An aspartate in a loop, just ahead of a strand bearing valine and isoleucine, marks this site on a toxin from Bdellovibrionota. The binder is a nanobody, numbered sequentially along its chain rather than by an antibody convention. All structures and binding effects described here are inferred by computation, not observed.

Target sequence, possibly a single domain of the toxin: MFEWDNKKNEEIKKRHGISFEELEVCIKIDSVIIETPNENRNQNAFLTFLNDYPIIVPFEIRGDNYRLITAWPDRRYKDE

Starting nanobody: QVQLVESGGGLVQPGGSLRLSCAASGFTFESALMNWYRQVPGQGLEWVTSISRSGITAYADSVKGRFTVSRDNPKSTVSLQMNSLKPEDTGVYYCMALDLTPSVTMHWGQGTQVTVSS

In silico complex, binder last:
């Protein structure tokens, strides 16, 4: 199951115009796991697409659940 | 009943090659995101590679250029071709399926041992 912090969800809605509810749908349609490019923190992330634009969604595994941490659009993956 | 069964592990010298296979049953394979993870002795699980439902691939930096993941949806299998193997590739390799049908469910195989040693 996917889960997330509701406060973070409101934050990404305001900042990027996207929601974890939308991203859950996108991830289910097609996605791949990548390693996030963050030297301070090694995390896995979903790479998915919303309206053909790449979105990076870091996550943690907690038991049988996937906790979505945050999300941002990332032009570096546009041709992936 | 969901099953993921890895095979193809073994002992190989540095610079050698192995091909791992993961046979899947009990779920809709073509709807799943398929993944390889490995456990190095004394360390946690490390993501190795993923392949999407449509065949988009991603690799950890440590294996990029040496490993190739593929899937065969009609046969419900995912494969990992491992070339130019190094001692640091030693570990137990796990196949993991993220089943994306109505409810997201994670399935793990039992693992296959890969040992790279002179």
């Amino acid at each position: 199951m996917f889960e997330w912090d509701n406060k973070k969800n409101e934050e990404i809605k305001k900042r990027h115009g996207i929601s974890f509810e939308e991203l859950e749908v996108c991830i289910k349609i097609d996605s791949v796991i990548i390693e996030t490019p963050n030297e301070n923190r090694n995390q896995n992330a979903f790479l998915t697409f919303l309206n053909d634009y790449p979105i990076i969604v870091p996550f943690e595994i907690r038991g049988d659940n996937y906790r979505l941490i945050t999300a941002w659009p990332d032009r570096r993956y546009k041709d992936e | 009943q969901v099953q993921l069964v890895e095979s193809g592990g073994g002992l190989v010298q540095p610079g050698g090659s192995l091909r791992l296979s993961c046979a899947a049953s009990g779920f809709t394979f073509e709807s799943a995101l398929m993944n390889w993870y490995r456990q190095v002795p004394g360390q946690g699980l490390e993501w190795v590679t993923s392949i999407s439902r449509s065949g988009i691939t991603a690799y950890a930096d440590s294996v990029k250029g040496r490993f190739t993941v593929s899937r065969d949806n009609p046969k419900s299998t995912v494969s990992l071709q491992m070339n130019s193997l190094k001692p640091e590739d030693t570990g137990v390799y796990y196949c993991m399926a993220l089943d994306l049908t109505p409810s997201v469910t994670m399935h793990w195989g039992q693992g296959t041992q890969v040992t790279v040693s002179s």

The nanobody's CDR2 loop meets target Asp30, its CDR1 and framework cover the strand from Val32 to Glu35, and its CDR3 reaches Phe2, Lys28, Phe46 and Tyr66. Each mutant is compared with the parent sequence, the best design up to that point.

## Mutant 1

The nanobody changes arginine 53 to isoleucine and methionine 106 to alanine. Arg53 hydrogen-bonds to the target backbone at Lys28 and Ile29, while Met106 rests against target Ile61 and Tyr66. The pair is predicted to be tolerated, with little net change, and the parent sequence stays. Ile53 keeps a backbone hydrogen bond to target Asp30, and Ala106 only grazes Tyr66, suggesting that neither long side chain is essential.

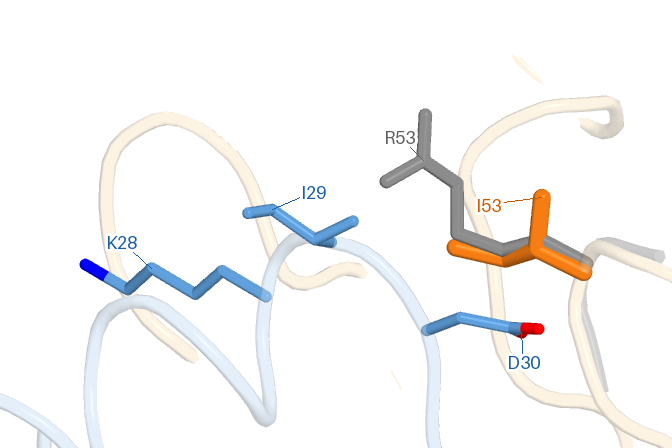
Arginine 53 to isoleucine beside Lys28, Ile29 and Asp30, with the old side chain gray, the new one orange and target residues blue. The close-ups each come from a single predicted structure, whose polar contacts are dashed; the description keeps to bonds found in a majority of the models.

## Mutant 2

The replacements are serine 52 to isoleucine, isoleucine 56 to phenylalanine and leucine 100 to isoleucine. Ser52 hydrogen-bonds to target Asp30, Ile56 brushes Asp30 and Val32, and Leu100 lies against Lys28. Together they are predicted to be severely damaging. No reliable binding arrangement emerges; losing the serine hydroxyl is one possible cause.

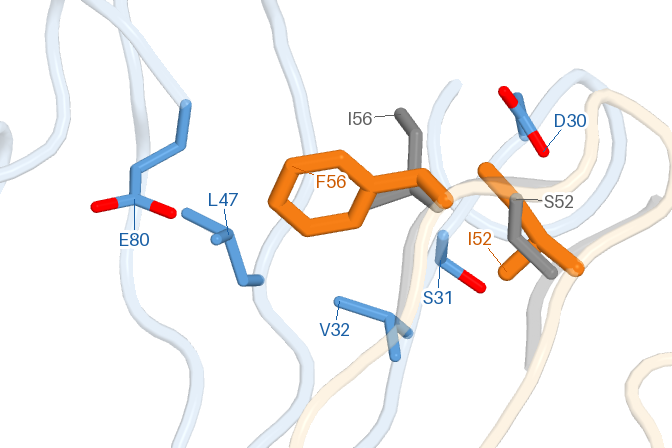
Isoleucine 56 to phenylalanine and serine 52 to isoleucine, overlaid on the parent's pose near target Asp30, Val32 and Glu80.

## Mutant 3

Here serine 52 to aspartate alters a hydrogen-bond partner of target Asp30, and threonine 57 to aspartate alters a marginal neighbor of Val32. The predicted effect is highly damaging. The nanobody cannot be placed with confidence, perhaps because the added negative charge repels Asp30.

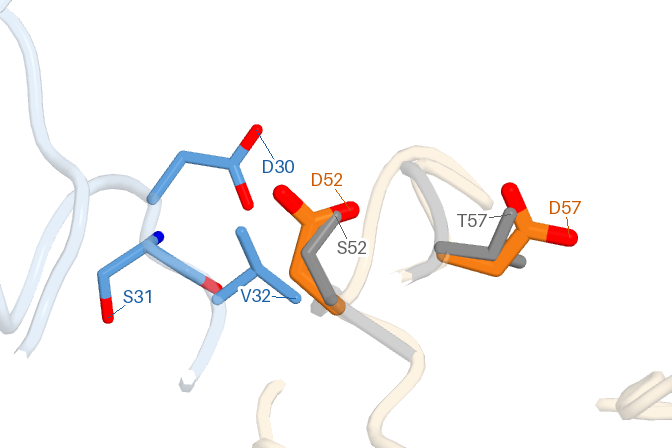
Serine 52 to aspartate and threonine 57 to aspartate, superimposed on the parent's pose by target Asp30, Ser31 and Val32.

## Mutant 4

This mutant combines leucine 33 to phenylalanine, leucine 100 to tryptophan and methionine 106 to tyrosine. Leu33 nestles among target Ser31, Val32, Ile33 and Phe46; Leu100 touches Lys28, and Met106 touches Ile61 and Tyr66. The set is predicted to be very damaging. No dependable complex forms in the model, possibly because the rings crowd the interface.

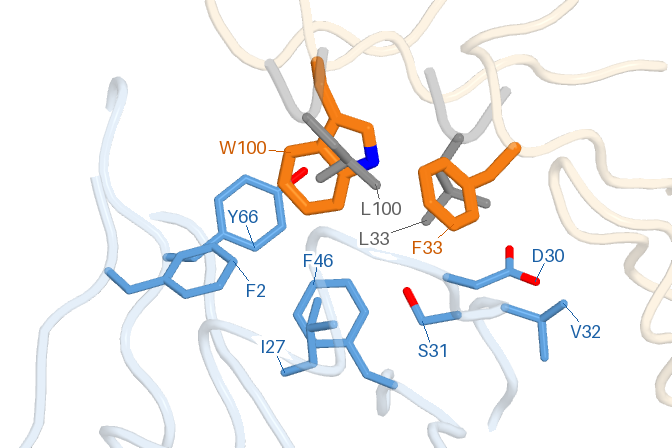
Leucine 33 to phenylalanine and leucine 100 to tryptophan among target Ile27, Ser31, Val32 and Phe46.

## Mutant 5

Leucine 33 to isoleucine accompanies leucine 98 to proline. Both leucines contact target Phe46, and Leu98 also meets Tyr66. A strongly damaging effect is predicted, leaving the binding geometry unresolved. Proline may distort CDR3, or isoleucine's branch near the backbone may fit poorly.

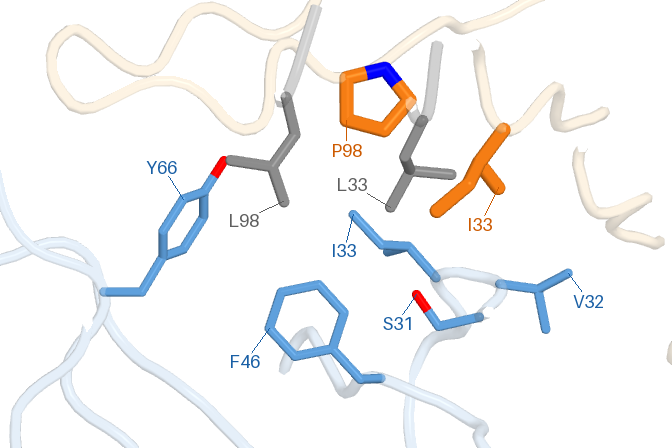
Leucine 33 to isoleucine and leucine 98 to proline, facing target Ile33, Phe46 and Tyr66.

## Mutant 6

Serine 50 to isoleucine changes a residue lying against target Ile33, and methionine 96 to threonine changes one with no persistent target contact. The mutant is predicted to be severely damaging and has no trustworthy pose. Space beside Ile33 may be tight, though Thr96 could also disturb the nanobody itself.

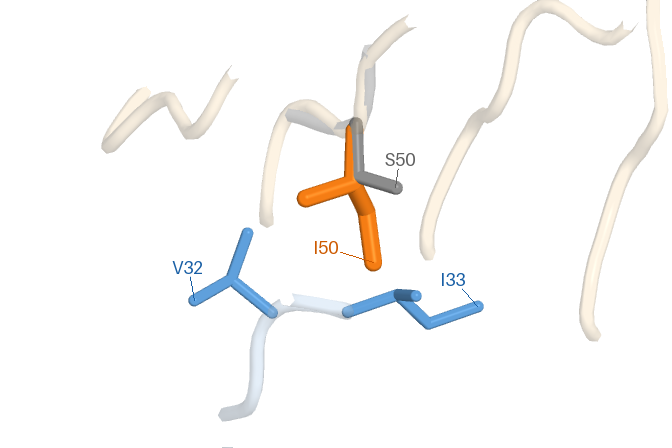
Serine 50 to isoleucine, laid over the parent's pose at target Val32 and Ile33.

## Mutant 7

Leucine 33 to methionine is paired with alanine 58 to glycine. Leu33 contacts target Ser31, Val32, Ile33 and Phe46, and Ala58 leans on Val32. The pair is predicted to be highly advantageous, and this becomes the parent sequence.

Met33 keeps the leucine's partners, while Gly58 only skims the strand. Nanobody Ser52 now meets target Val32, and Ile56 reaches Phe49 and Glu80, although Val104 loses its backbone bond to Met1 and Met106 leaves Ile61. A flexible methionine and one less methyl group may let CDR2 settle closer, but their contributions cannot be separated.

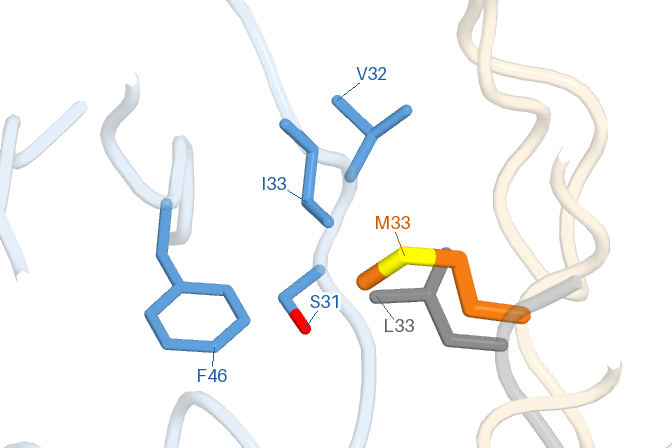
Leucine 33 to methionine amid target Ser31, Val32, Ile33 and Phe46.

## Mutant 8

The replacements are serine 50 to phenylalanine, threonine 57 to phenylalanine and leucine 100 to proline. Ser50 adjoins target Ile33, Thr57 grazes Val32 and Glu80, and Leu100 touches Ile27 and Lys28. The combination is predicted to be very damaging, with no clear docking. Crowding at the strand or a kinked CDR3 could be responsible.

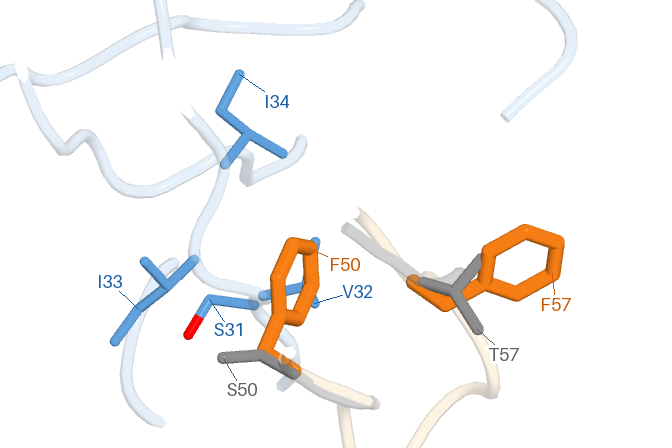
Serine 50 to phenylalanine and threonine 57 to phenylalanine, overlaid on the parent's pose along target Val32, Ile33 and Ile34.

## Mutant 9

Isoleucine 56 to arginine comes with proline 102 to glycine. Ile56 rests on target Val32, Phe49 and Glu80, whereas Pro102 scarcely reaches Lys28. These replacements are predicted to be advantageous, and both pass into the parent sequence.

Arg56 preserves the isoleucine's contacts while bringing positive charge to an acidic neighborhood. Gly102 forms a backbone hydrogen bond to target Lys28, plausibly because the loop is freed from proline's ring. Either could explain the gain.

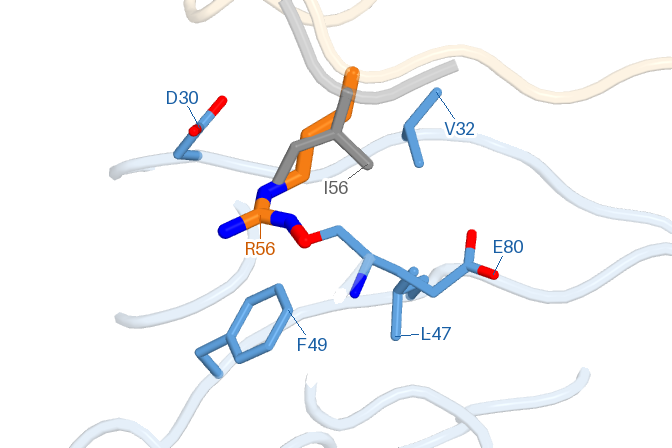
Isoleucine 56 to arginine near target Asp30, Val32, Phe49 and Glu80.

## Mutant 10

Methionine 33 to alanine shortens the side chain lying between the target strand and Phe46, and serine 54 to threonine modifies a hydrogen-bond partner of Asp30. The prediction is a severely damaging effect, with no credible complex. Alanine may leave a gap where methionine sat.

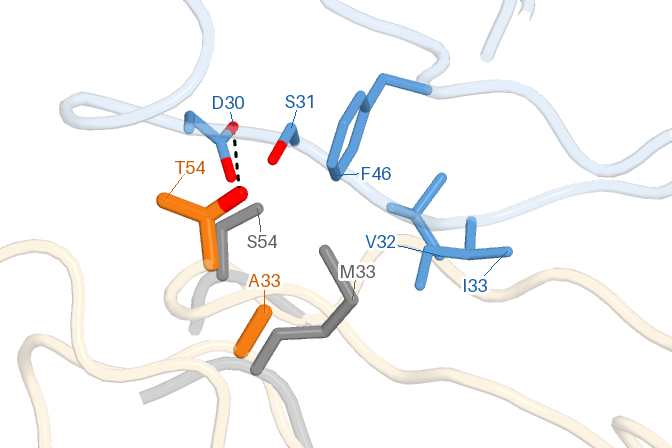
Methionine 33 to alanine and serine 54 to threonine by target Asp30, Ile33 and Phe46.

## Mutant 11

Serine 50 to isoleucine returns, now with serine 52 to glutamine. Ser50 touches target Ile33; Ser52 bonds to Asp30 and touches Val32. This pair is predicted to be highly damaging, and its placement is uncertain. Both serines may occupy spaces too small for larger residues.

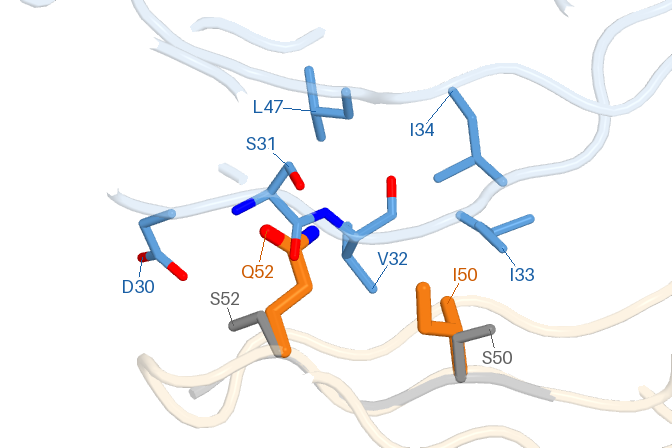
Serine 52 to glutamine and serine 50 to isoleucine, superimposed on the parent's pose at target Asp30, Val32 and Ile33.

## Mutant 12

Threonine 57 to histidine and leucine 100 to isoleucine alter a faint contact with target Val32 and a firmer one with Lys28. They are predicted to be strongly damaging. Both contacts survive and nanobody Met106 reaches target Asp64, but Gly102 loses its bond to Lys28. These modest shifts do not fully explain so large a decline.

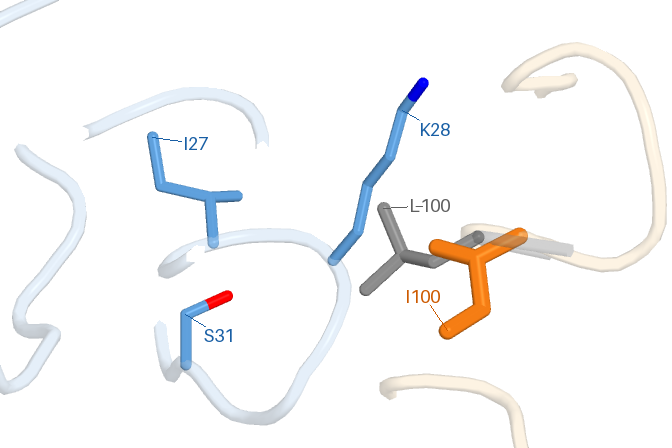
Leucine 100 to isoleucine beside target Ile27, Lys28 and Ser31.

## Mutant 13

Methionine 33 to threonine is combined with serine 54 to histidine. Met33 contacts the target strand and Phe46, and Ser54 hydrogen-bonds to Asp30. A very damaging result is predicted, without a settled pose. Threonine may be too short and polar to stand in for methionine.

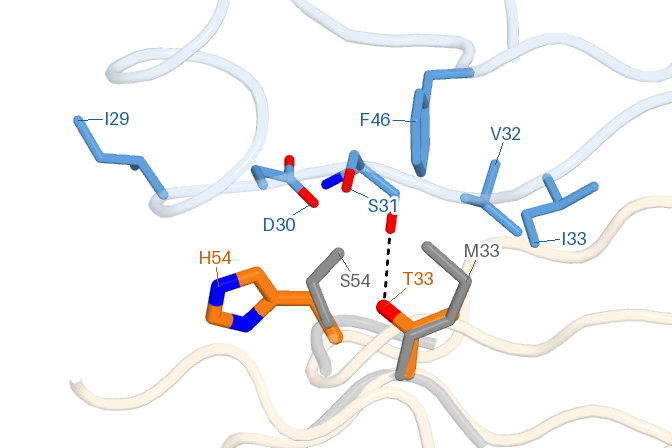
Methionine 33 to threonine and serine 54 to histidine near target Asp30, Val32, Ile33 and Phe46.

## Mutant 14

Serine 50 to arginine and leucine 100 to lysine place positive charges at contacts with target Ile33 and Lys28, respectively. The mutant is predicted to be severely damaging, and no convincing arrangement appears. Arginine may be hard to bury against isoleucine, and the two lysines may repel each other.

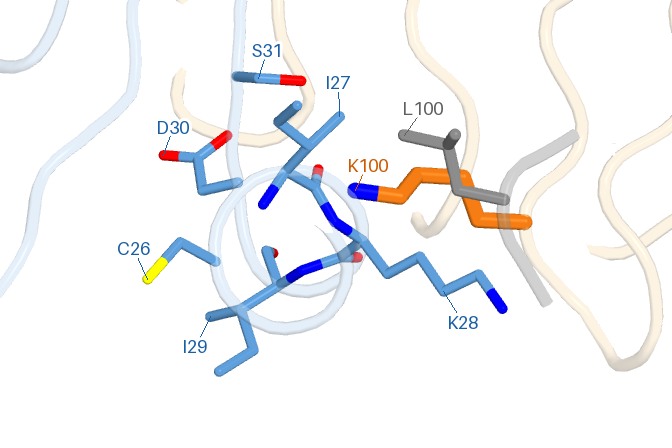
Leucine 100 to lysine, laid over the parent's pose near target Ile27, Lys28 and Ile29.

## Mutant 15

The replacements are serine 52 to arginine and glycine 102 to serine. Ser52 engages target Asp30 and Val32, and the Gly102 backbone bonds to Lys28. Their predicted effect is highly damaging.

Arg52 bonds to the target backbone at Lys28 and Ile29, and Arg56 gains a salt bridge to Asp30. However, Arg53 loses its hold on Ile29 and Asp30, and Ser102 hardly touches Lys28. The new arginine seems to displace existing interactions.

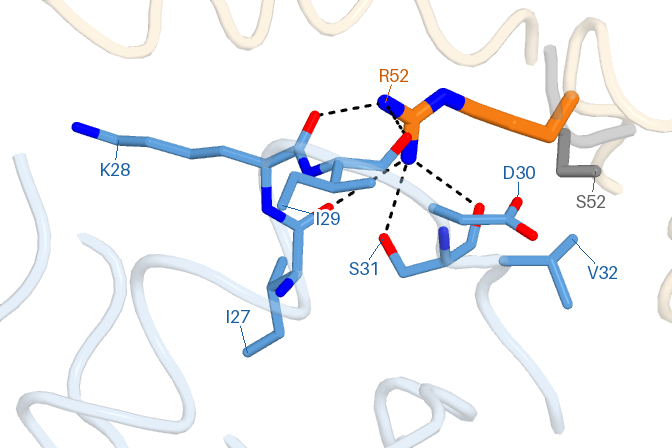
Serine 52 to arginine alongside target Lys28, Ile29, Asp30 and Ser31.

## Mutant 16

Serine 54 to threonine, at the hydrogen bond to target Asp30, joins leucine 98 to tyrosine, at the contact with Phe46 and Tyr66. The pair is predicted to be very damaging.

Thr54 keeps the bond, Tyr98 additionally reaches target Phe2, Arg56 pairs with Asp30, and Val104 meets Lys28. Yet Met33 leaves target Ser31, Ser52 leaves Val32, and Gly102 releases Lys28. The larger ring may pry the surfaces out of register.

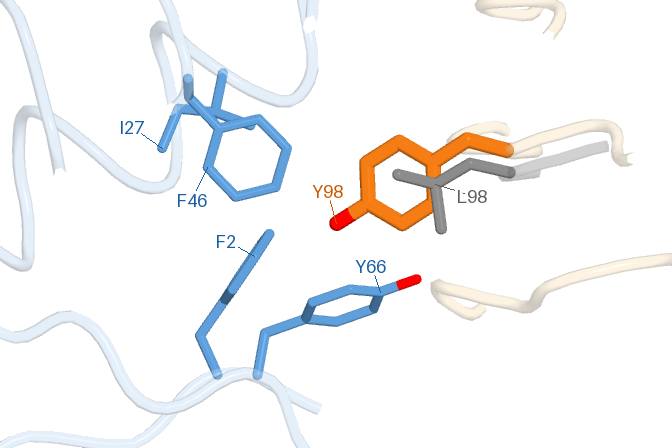
Leucine 98 to tyrosine among target Phe2, Ile27, Phe46 and Tyr66.

## Mutant 17

Serine 50 to leucine and threonine 57 to valine add hydrophobic character where the nanobody touches target Ile33 and brushes Val32. This is predicted to be strongly damaging, with no well-defined complex. Like every enlargement tried at position 50, it is consistent with limited room there.

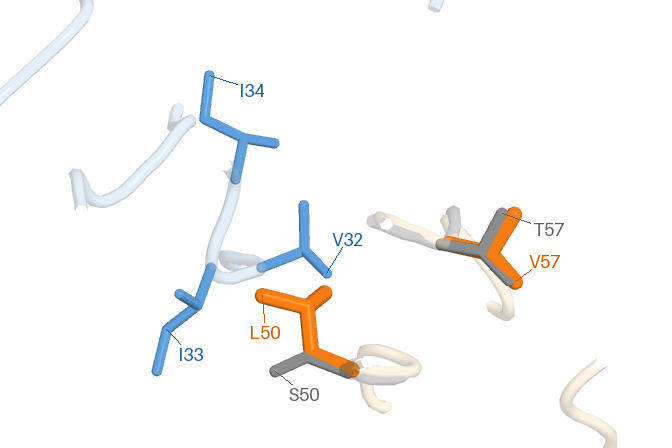
Serine 50 to leucine and threonine 57 to valine, overlaid on the parent's pose by target Val32, Ile33 and Ile34.

## Mutant 18

This mutant carries methionine 33 to lysine, asparagine 35 to threonine and leucine 100 to threonine. Nanobody Met33 contacts the target strand and Phe46, Asn35 grazes Ile33, and Leu100 touches Lys28. Severely damaging is the predicted verdict, and the binding mode is unresolved. Burying lysine's charge in a largely nonpolar patch is a likely cost.

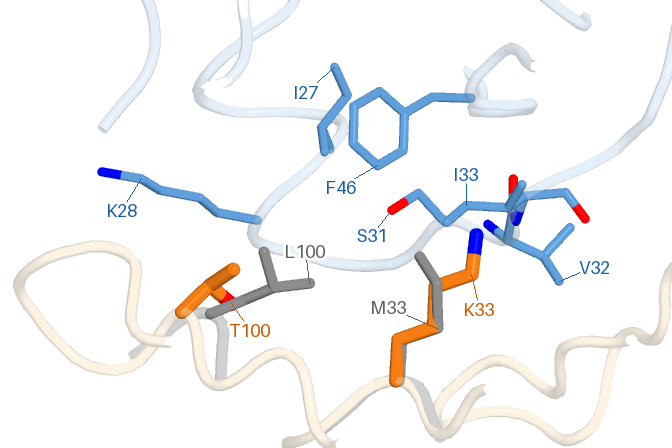
Methionine 33 to lysine and leucine 100 to threonine, superimposed on the parent's pose near target Lys28, Ile33 and Phe46.

## Mutant 19

The replacements are serine 54 to lysine, valine 104 to alanine and methionine 106 to serine. Ser54 hydrogen-bonds to target Asp30, Val104 touches Phe2 and Tyr66, and Met106 rests on Tyr66. Together they are predicted to be advantageous, and all are kept.

Lys54 lies against target Asp30 without the serine's hydrogen bond, and Arg56 forms a salt bridge to it, while Arg53 loses its packing there. Ala104 retains Phe2 and restores the backbone bond to Met1, and Ser106 hydrogen-bonds to Tyr66. Smaller CDR3 side chains may allow a closer approach, and added positive charge may suit Asp30, but no replacement is tested alone.

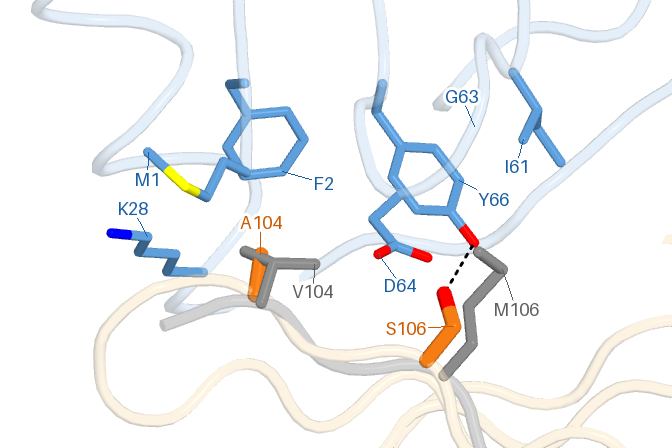
Valine 104 to alanine and methionine 106 to serine near target Met1, Phe2 and Tyr66.

## What the target favors

Mutant 19 is the best design overall and is predicted to be far better than the start. It carries Met33, Lys54, Arg56, Gly58, Gly102, Ala104 and Ser106, and its interface is modelled with confidence.

Final nanobody: QVQLVESGGGLVQPGGSLRLSCAASGFTFESAMMNWYRQVPGQGLEWVTSISRKGRTGYADSVKGRFTVSRDNPKSTVSLQMNSLKPEDTGVYYCMALDLTGSATSHWGQGTQVTVSS

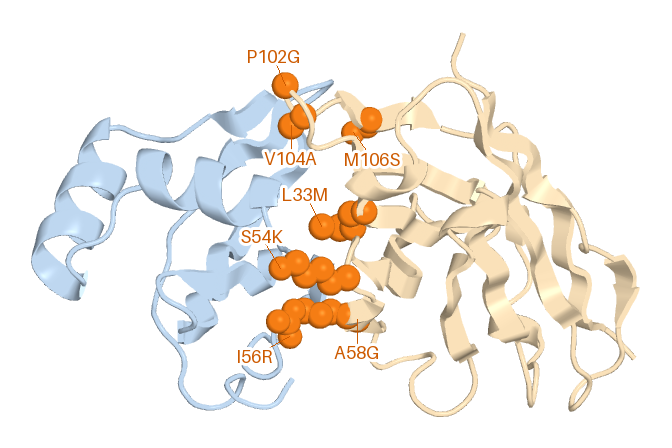
The final complex, with the target pale blue, the nanobody pale orange and side chains that differ from the start shown as orange spheres.

The predictions favor a snug, largely nonpolar fit over target Val32, Ile33 and Phe46. The nanobody supplies this with flexible Met33, framework Trp47 and Leu98, and with small residues at 50, 52 and 58. Around target Asp30, they favor long, positive side chains at nanobody positions 54 and 56, with Arg56 also covering Val32 and Phe49. In CDR3, they favor leucine at 100 against target Lys28, and small residues at 102, 104 and 106 that hydrogen-bond to Lys28, Met1 and Tyr66, the first two through their backbones.

The predictions disfavor enlarging nanobody Ser50 or Ser52, replacing Thr57, Leu98 or Leu100, and putting short, aromatic or charged residues at 33. Because every mutant combines replacements, these preferences are inferred from recurring patterns. A new contact is not enough in itself: the salt bridge to target Asp30 appears in the final design, but also in mutants predicted to be very damaging.